Target, a DUF402 domain-containing protein: MNKLLTSKIEIIERKIRYNSTIVDHNCLLLEKQSQSIVLFHEVQYSFTMTANDTKLTIPKGSYTIAYYWRDRPYNLYVWRDIKGKYLGSYFNIVKNTQIKDEVVSFEDLIIDIMVLPNGEYFILDEDELPEPLGNFEGGYVKKALYELKEIIQKELPPIVLETARVRRK

Starting minibinder: MEDANSEEWKLLSILLSLIEYARDNGLSIEKFRKAIEEIQAKHPKFRIYMKQVDEDDIMISIEDLN

This is the structural model for those sequences.
Amino acid sequence: MNKLLTSKIEIIERKIRYNSTIVDHNCLLLEKQSQSIVLFHEVQYSFTMTANDTKLTIPKGSYTIAYYWRDRPYNLYVWRDIKGKYLGSYFNIVKNTQIKDEVVSFEDLIIDIMVLPNGEYFILDEDELPEPLGNFEGGYVKKALYELKEIIQKELPPIVLETARVRRK
Amino acid sequence: MEDANSEEWKLLSILLSLIEYARDNGLSIEKFRKAIEEIQAKHPKFRIYMKQVDEDDIMISIEDLN
């Protein structure tokens, strides 16, 4: 078992899709601050994401360390396999993140970013937008994507490293 | 879209490889520390920290000194 986990407190992740459907996920609390929260959940089923010719597979038994911020237009998943190997990261572009006692909720804005272990990243689902990116949500999503370029380059590596643990003998 | 070719990503890749190697081979804390020192010498724009978090766990973090 990954020694990063010390909490048994359950928090619901509530994703409100753009079509208003709701997806709930039962998670464990890792850390909570006034403006942010970190959750954990185990990947129940293998899945593969594809961008162009690039694939990222997250096997069953992998785990997610998920970061949510009240004041940012995104949240972040860091995936590691059952042995703790970094598999990749994923940003959801969101609005209205609410951190409450038993629920973290957000509105998903269609666009996601897949980040490979080598730091290459791909914008997903742009073809699903109901209007051009520059106009979608009044340009909010485009602005968020611009900010994420710097975040991926500078802030993501320290975060990924923080989720790693080195077992001492 | 532009690739993440930052010095942070290069350093992250090296550190993750070392951590994985240490887990797989049971590397002693002394040998692990020496490996970190060698990496640190090659990446002067960053400060690499080792902190014992638990009896069996060591956390690695980096700070951009710029």

The structures and effects on binding described here are a prediction model's estimates, presumably reasonable but never measured.

Trial 1 introduced L12Y+I19V into the binder's first helix, where L12 lay against target P157, V160 and L161, and I19 against target V166. The predicted effect was strongly negative. No reliable pose emerged, so contacts could not explain the loss, although both mutations reshaped a hydrophobic face.

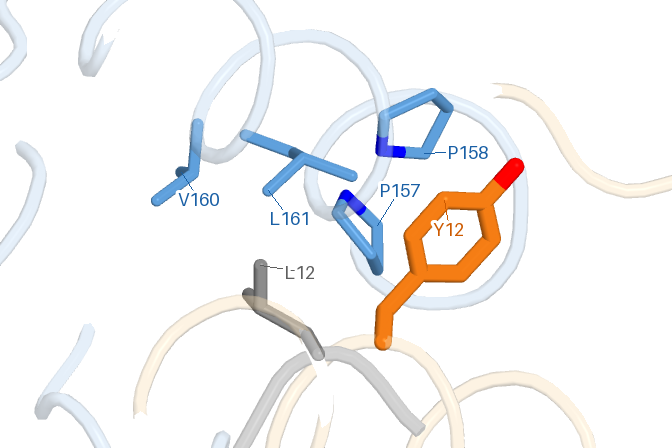
L12Y near target P157, P158, V160 and L161, with the old side chain gray, the new one orange and target residues blue. Dashes in these pictures mark polar contacts in a single prediction; some don't hold up in repeat predictions, and the text doesn't count them.

Trial 2 tested R23E+I58V. Binder R23 hydrogen-bonded to the backbone of target K83 and R165, while I58, in the second strand, touched target V166 and R168 and paired with the V166 backbone. Predicted binding was weaker. Both new residues only grazed the target, and binder I19 left target V166, suggesting that this end of the interface had loosened.

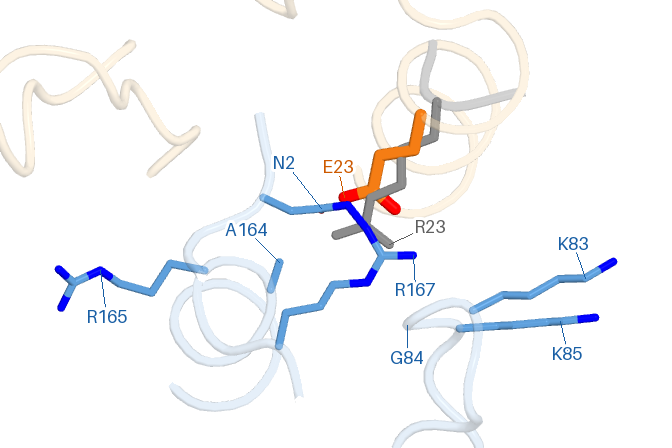
R23E with target K83, G84, K85, R165 and R167.

In trial 3, S6P+D56L changed two binder loops. S6 hydrogen-bonded to target Q153; D56 formed a salt bridge with target K3 and a backbone bond with target R168. The calculation disfavored the pair. P6 made no lasting contact, and L56 bonded instead to the backbone of target M1. Losing either the serine's hydrogen bonds or the aspartate's charge could have been responsible.

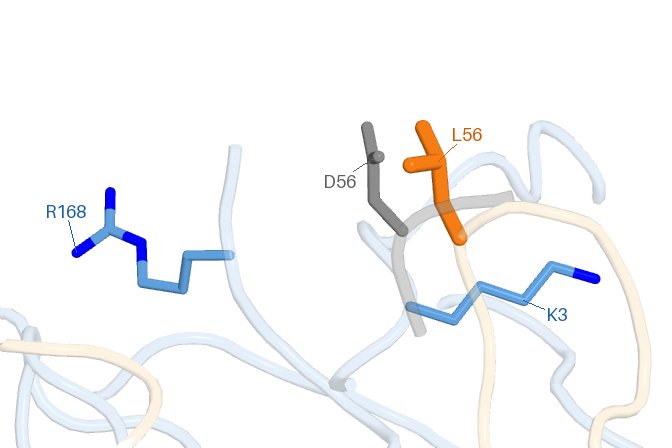
D56L with target K3 and R168.

Trial 4, S6V+I29V, replaced the same serine beside target Q153, along with a second-helix residue resting on target R168. The result was a predicted loss. Neither valine held a contact, and binder E8 left target K154. Valine has no hydroxyl and is shorter than isoleucine, so either mutation may have contributed.

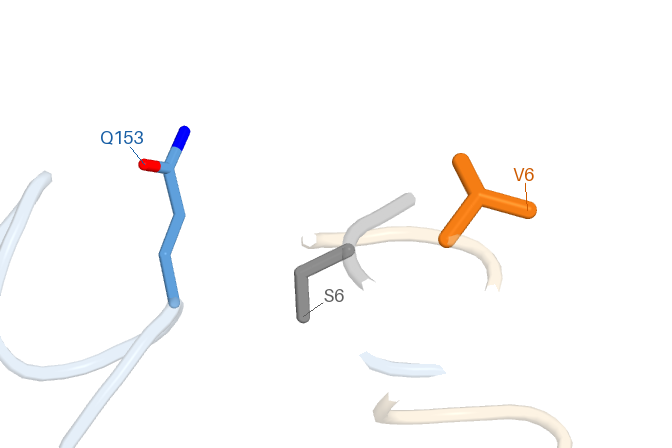
S6V beside target Q153.

Trial 5 applied L12F+I19V to the binder residues covering target P157, V160, L161 and V166. Predicted binding was much weaker, again without a trustworthy pose. The mutation shared with trial 1, I19V, may have left V166 poorly covered, but it was never tested alone.

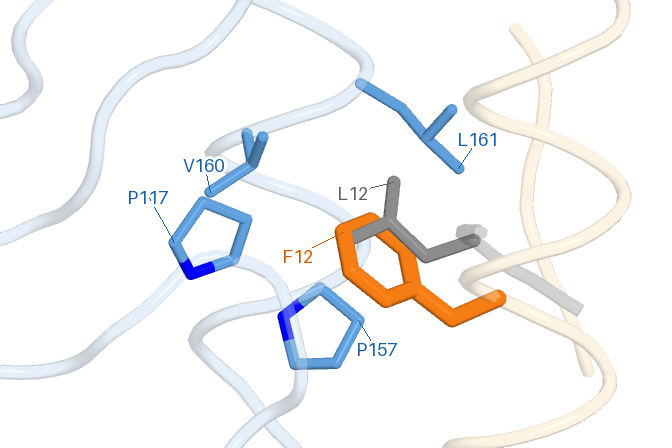
L12F near target P117, P157, V160 and L161.

Trial 6 combined L16E+V53L. Binder L16, in the first helix, touched target Y86, and V53, in the first strand, only brushed target R165. The calculation strongly favored this design, which became the parent. E16 formed a salt bridge with target R80, binder E2 paired with the backbone of target Y121, and L53 remained marginal. Placing a carboxylate beside an arginine was the likeliest benefit, though an indirect effect of L53 was not excluded.

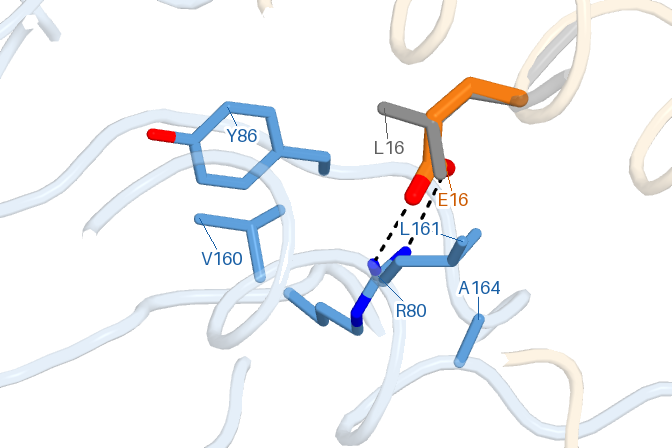
L16E with target R80, Y86, V160, L161 and A164.

Trial 7 made A4L+E8S. Binder A4 sat on target G119 and bonded to its backbone, while E8, early in the first helix, touched target K154 and P157. Predicted binding was essentially unchanged, and the parent was kept. L4 lay against target E120, S8 retained P157, and binder E2 released target Y121. These peripheral contacts appeared to be negotiable.

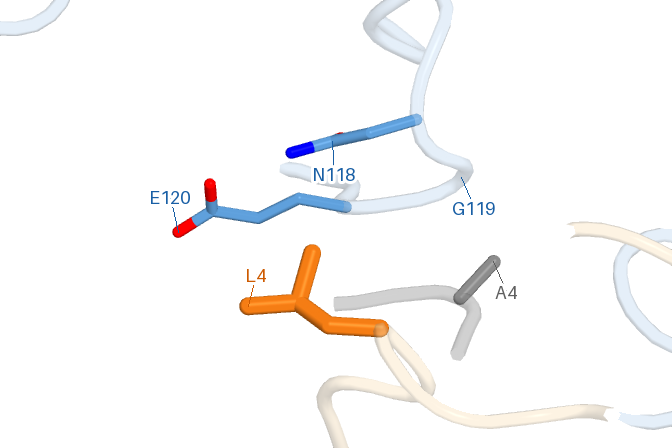
A4L near target N118, G119 and E120, with the old binder superimposed on the new pose.

In trial 8, E8V+E16L replaced the binder glutamate on target K154 and P157 and the one paired with target R80. The predicted effect was negative. V8 kept only P157, and L16 returned to target Y86 without the salt bridge. Since position 8 had tolerated serine and L53 was still present, this supported E16 as the useful mutation in trial 6.

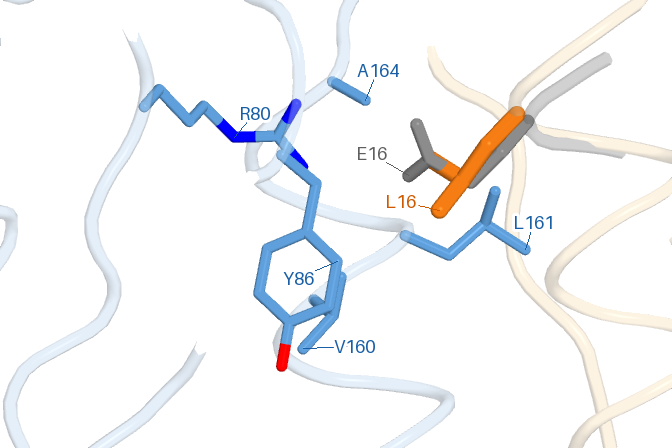
E16L with target R80, Y86, V160, L161 and A164.

Trial 9 examined I29K+I60T, whose isoleucines touched target R168 and L161, respectively. A large predicted loss followed. The pose shifted, K29 found no steady partner, and T60 merely skimmed target R167. A small polar residue probably suited the hydrophobic L161 poorly, and lysine may have been unwelcome near the target's arginines.

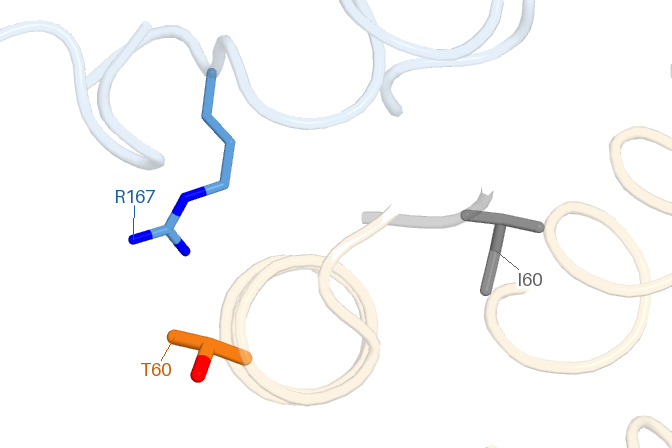
I60T near target R167, with the old binder superimposed on the new pose.

Trial 10 carried S6Q+D57Q. Binder S6 bonded to the backbone of target Q153, and D57, in the second strand, formed salt bridges with target R165 and R167. Predicted binding weakened. Q6 hardly reached Q153, and Q57 touched both arginines without pairing their charges. Every replacement of S6 had now accompanied a loss, hinting that its short hydroxyl side chain mattered, although each came with another mutation.

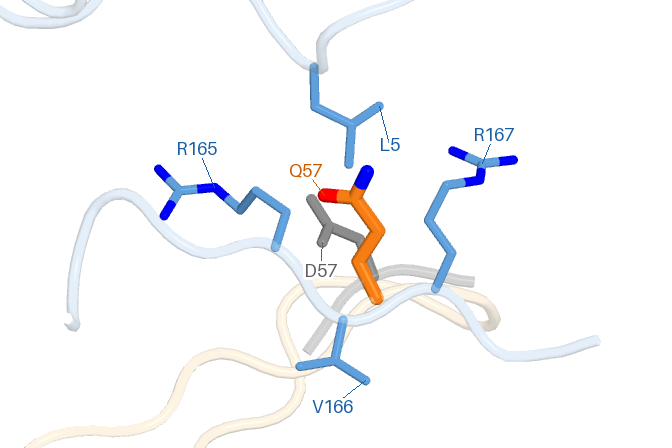
D57Q with target L5, R165, V166 and R167.

Trial 11 placed M59R+I62F in the binder's second strand, where M59 scarcely touched target E162 and I62 contacted target P158 and L161. This gave a predicted gain, and the design became the parent. F62 kept both contacts and also reached target P157, while R59 lay near the like-charged target R165. Broader coverage of the prolines by an aromatic ring was the more plausible cause, though it was not isolated.

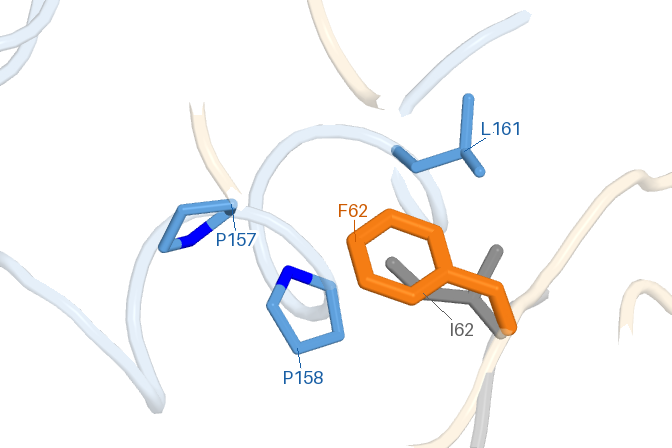
I62F with target P157, P158 and L161.

Trial 12 tested N5G+K42R. Binder N5 grazed target Q153, and K42, in the second helix, had no steady target contact. The calculation showed no clear preference, so the parent stayed. Neither new residue engaged the target, consistent with both positions contributing little.

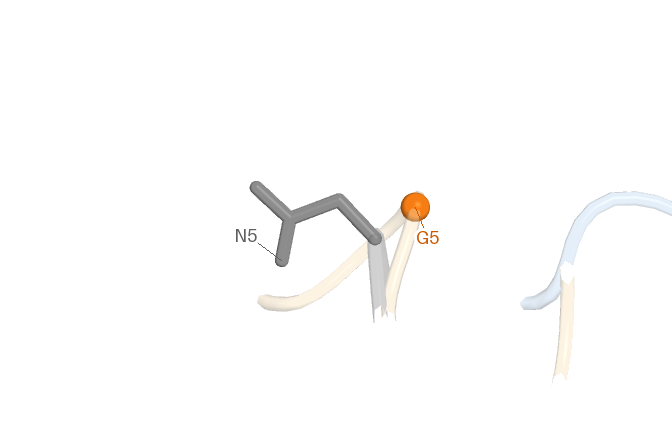
N5G, with no target residue close enough to be drawn.

Trial 13 repeated R23E+I58V on the current parent, in which R23 bonded to the backbone of target K83 and R165 and I58 touched target V166. The predicted effect was negligible, and neither mutation was retained. E23 formed a salt bridge with target R168, and V58 both touched V166 and paired with its backbone. These contacts, absent in trial 2, may have offset the lost arginine bonds, suggesting that the pair's effect depended on its background.

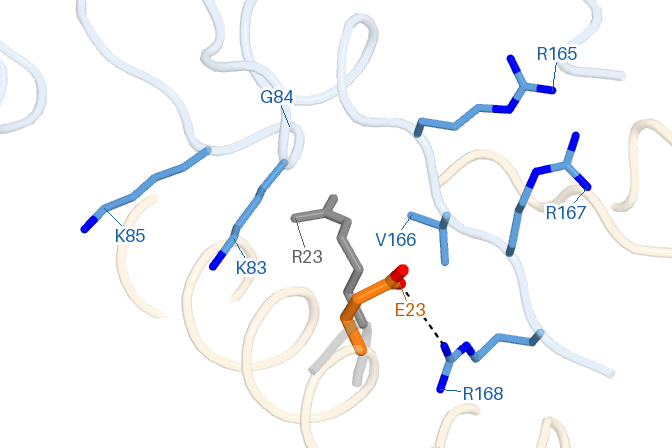
R23E with target K83, R165, V166, R167 and R168.

In trial 14, D3A+I60Y altered a binder loop residue whose backbone bonded to target Q153 and the strand residue on target L161. The design was strongly disfavored by the calculation. A3 moved to target E120 and Y60 still touched L161, but binder I19 lost target V166 and R23 lost its bonds to the target backbone. Together with trial 9, this suggested that position 60 needed isoleucine's shape or hydrophobicity, although D3A may have shared the cost.

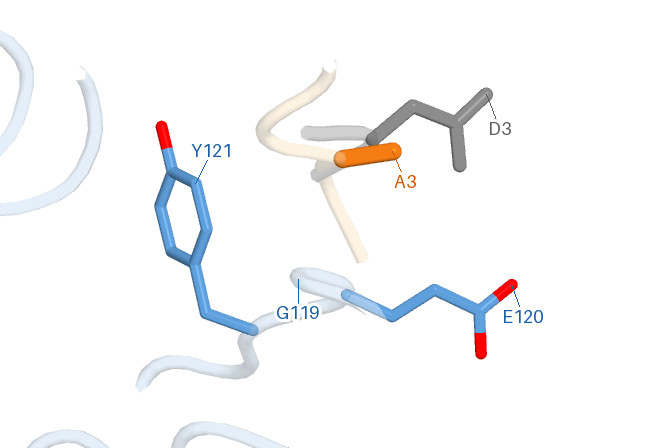
D3A near target G119, E120 and Y121.

Trial 15 introduced W9H+E20D into the first helix. Binder W9 nestled among target Y86, V115, P117, N118, G119, Q153, L156 and P157 and bonded to the backbone of target I152; E20 only brushed target K85. Predicted binding was weaker. H9 preserved the hydrogen bond but lost Y86, V115, P117 and L156, while D20 stayed marginal. The smaller, more polar ring probably underfilled the pocket.

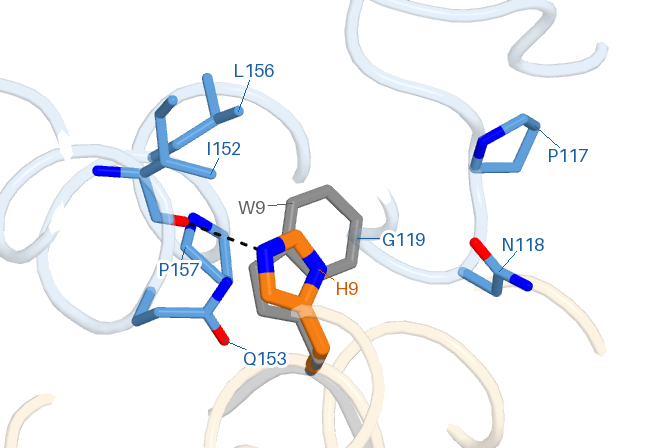
W9H with target P117, N118, G119, I152, Q153, L156 and P157.

Trial 16 paired E8D+L12F, at the binder residues touching target K154 and P157 and target P157, V160 and L161, respectively. Predicted binding held level, leaving the parent in place. D8 kept its contacts, and F12 added target Y86, although binder W9 lost target V115. Phenylalanine could therefore fit here, which pointed toward I19V in trial 5, with the caveat that the parent had since changed.

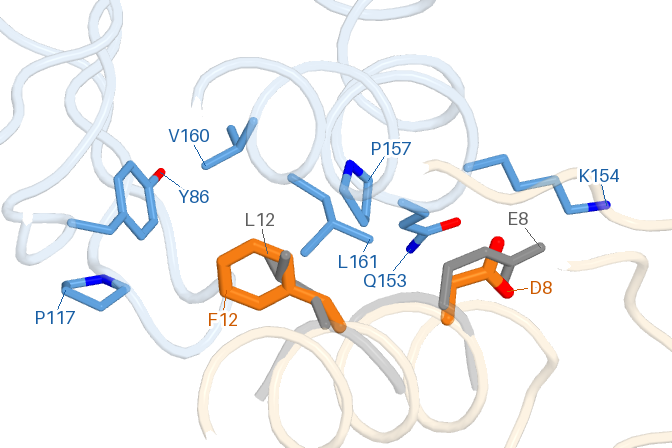
E8D+L12F with target Y86, P117, Q153, K154, P157, V160 and L161.

Trial 17 made L12R+R23H, replacing the binder leucine on target P157, V160 and L161 and the arginine bonded to the backbone of target K83 and R165. The predicted loss was large. R12 kept the leucine's contacts, reached target Y86 and bonded to the backbone of target P117, while H23 switched to target R167. Burying a charge against a hydrophobic surface probably outweighed the new bonds, though R23H may also have contributed.

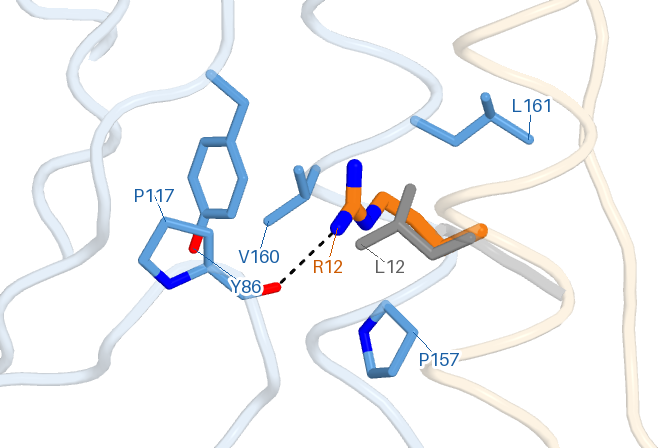
L12R with target Y86, P117, P157, V160 and L161.

The best design came from trial 11 and carried L16E+V53L+M59R+I62F. Its modelled interface was confident, and its predicted binding was much stronger than that of the starting design.

Final minibinder: MEDANSEEWKLLSILESLIEYARDNGLSIEKFRKAIEEIQAKHPKFRIYMKQLDEDDIRISFEDLN

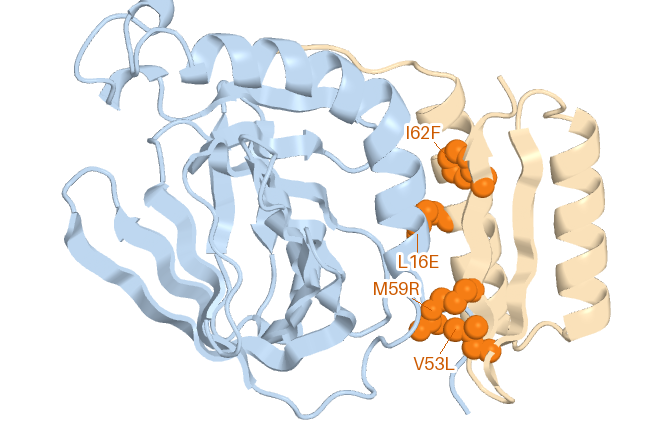
The final complex, with the target pale blue, the binder pale orange and side chains that differ from the start as orange spheres.

Overall, the predictions favored hydrophobic coverage of target P157, P158, V160, L161 and V166. On the binder, this meant leucine or phenylalanine at position 12, isoleucine at 19 and 60, and phenylalanine at 62, with tryptophan at 9 filling the adjacent pocket. Around that core, they favored E16 opposite target R80 and S6 beside target Q153. Binder R23 bonded to the target backbone but was replaceable in one background, and positions 4, 5, 8 and 42 appeared permissive. Because mutations came in pairs, individual assignments remained inferences, but the changes to avoid appeared to be shrinking binder W9 or I19, burying a charge at 12, putting threonine or tyrosine at 60, replacing S6, and removing acidic side chains paired with the target's basic residues.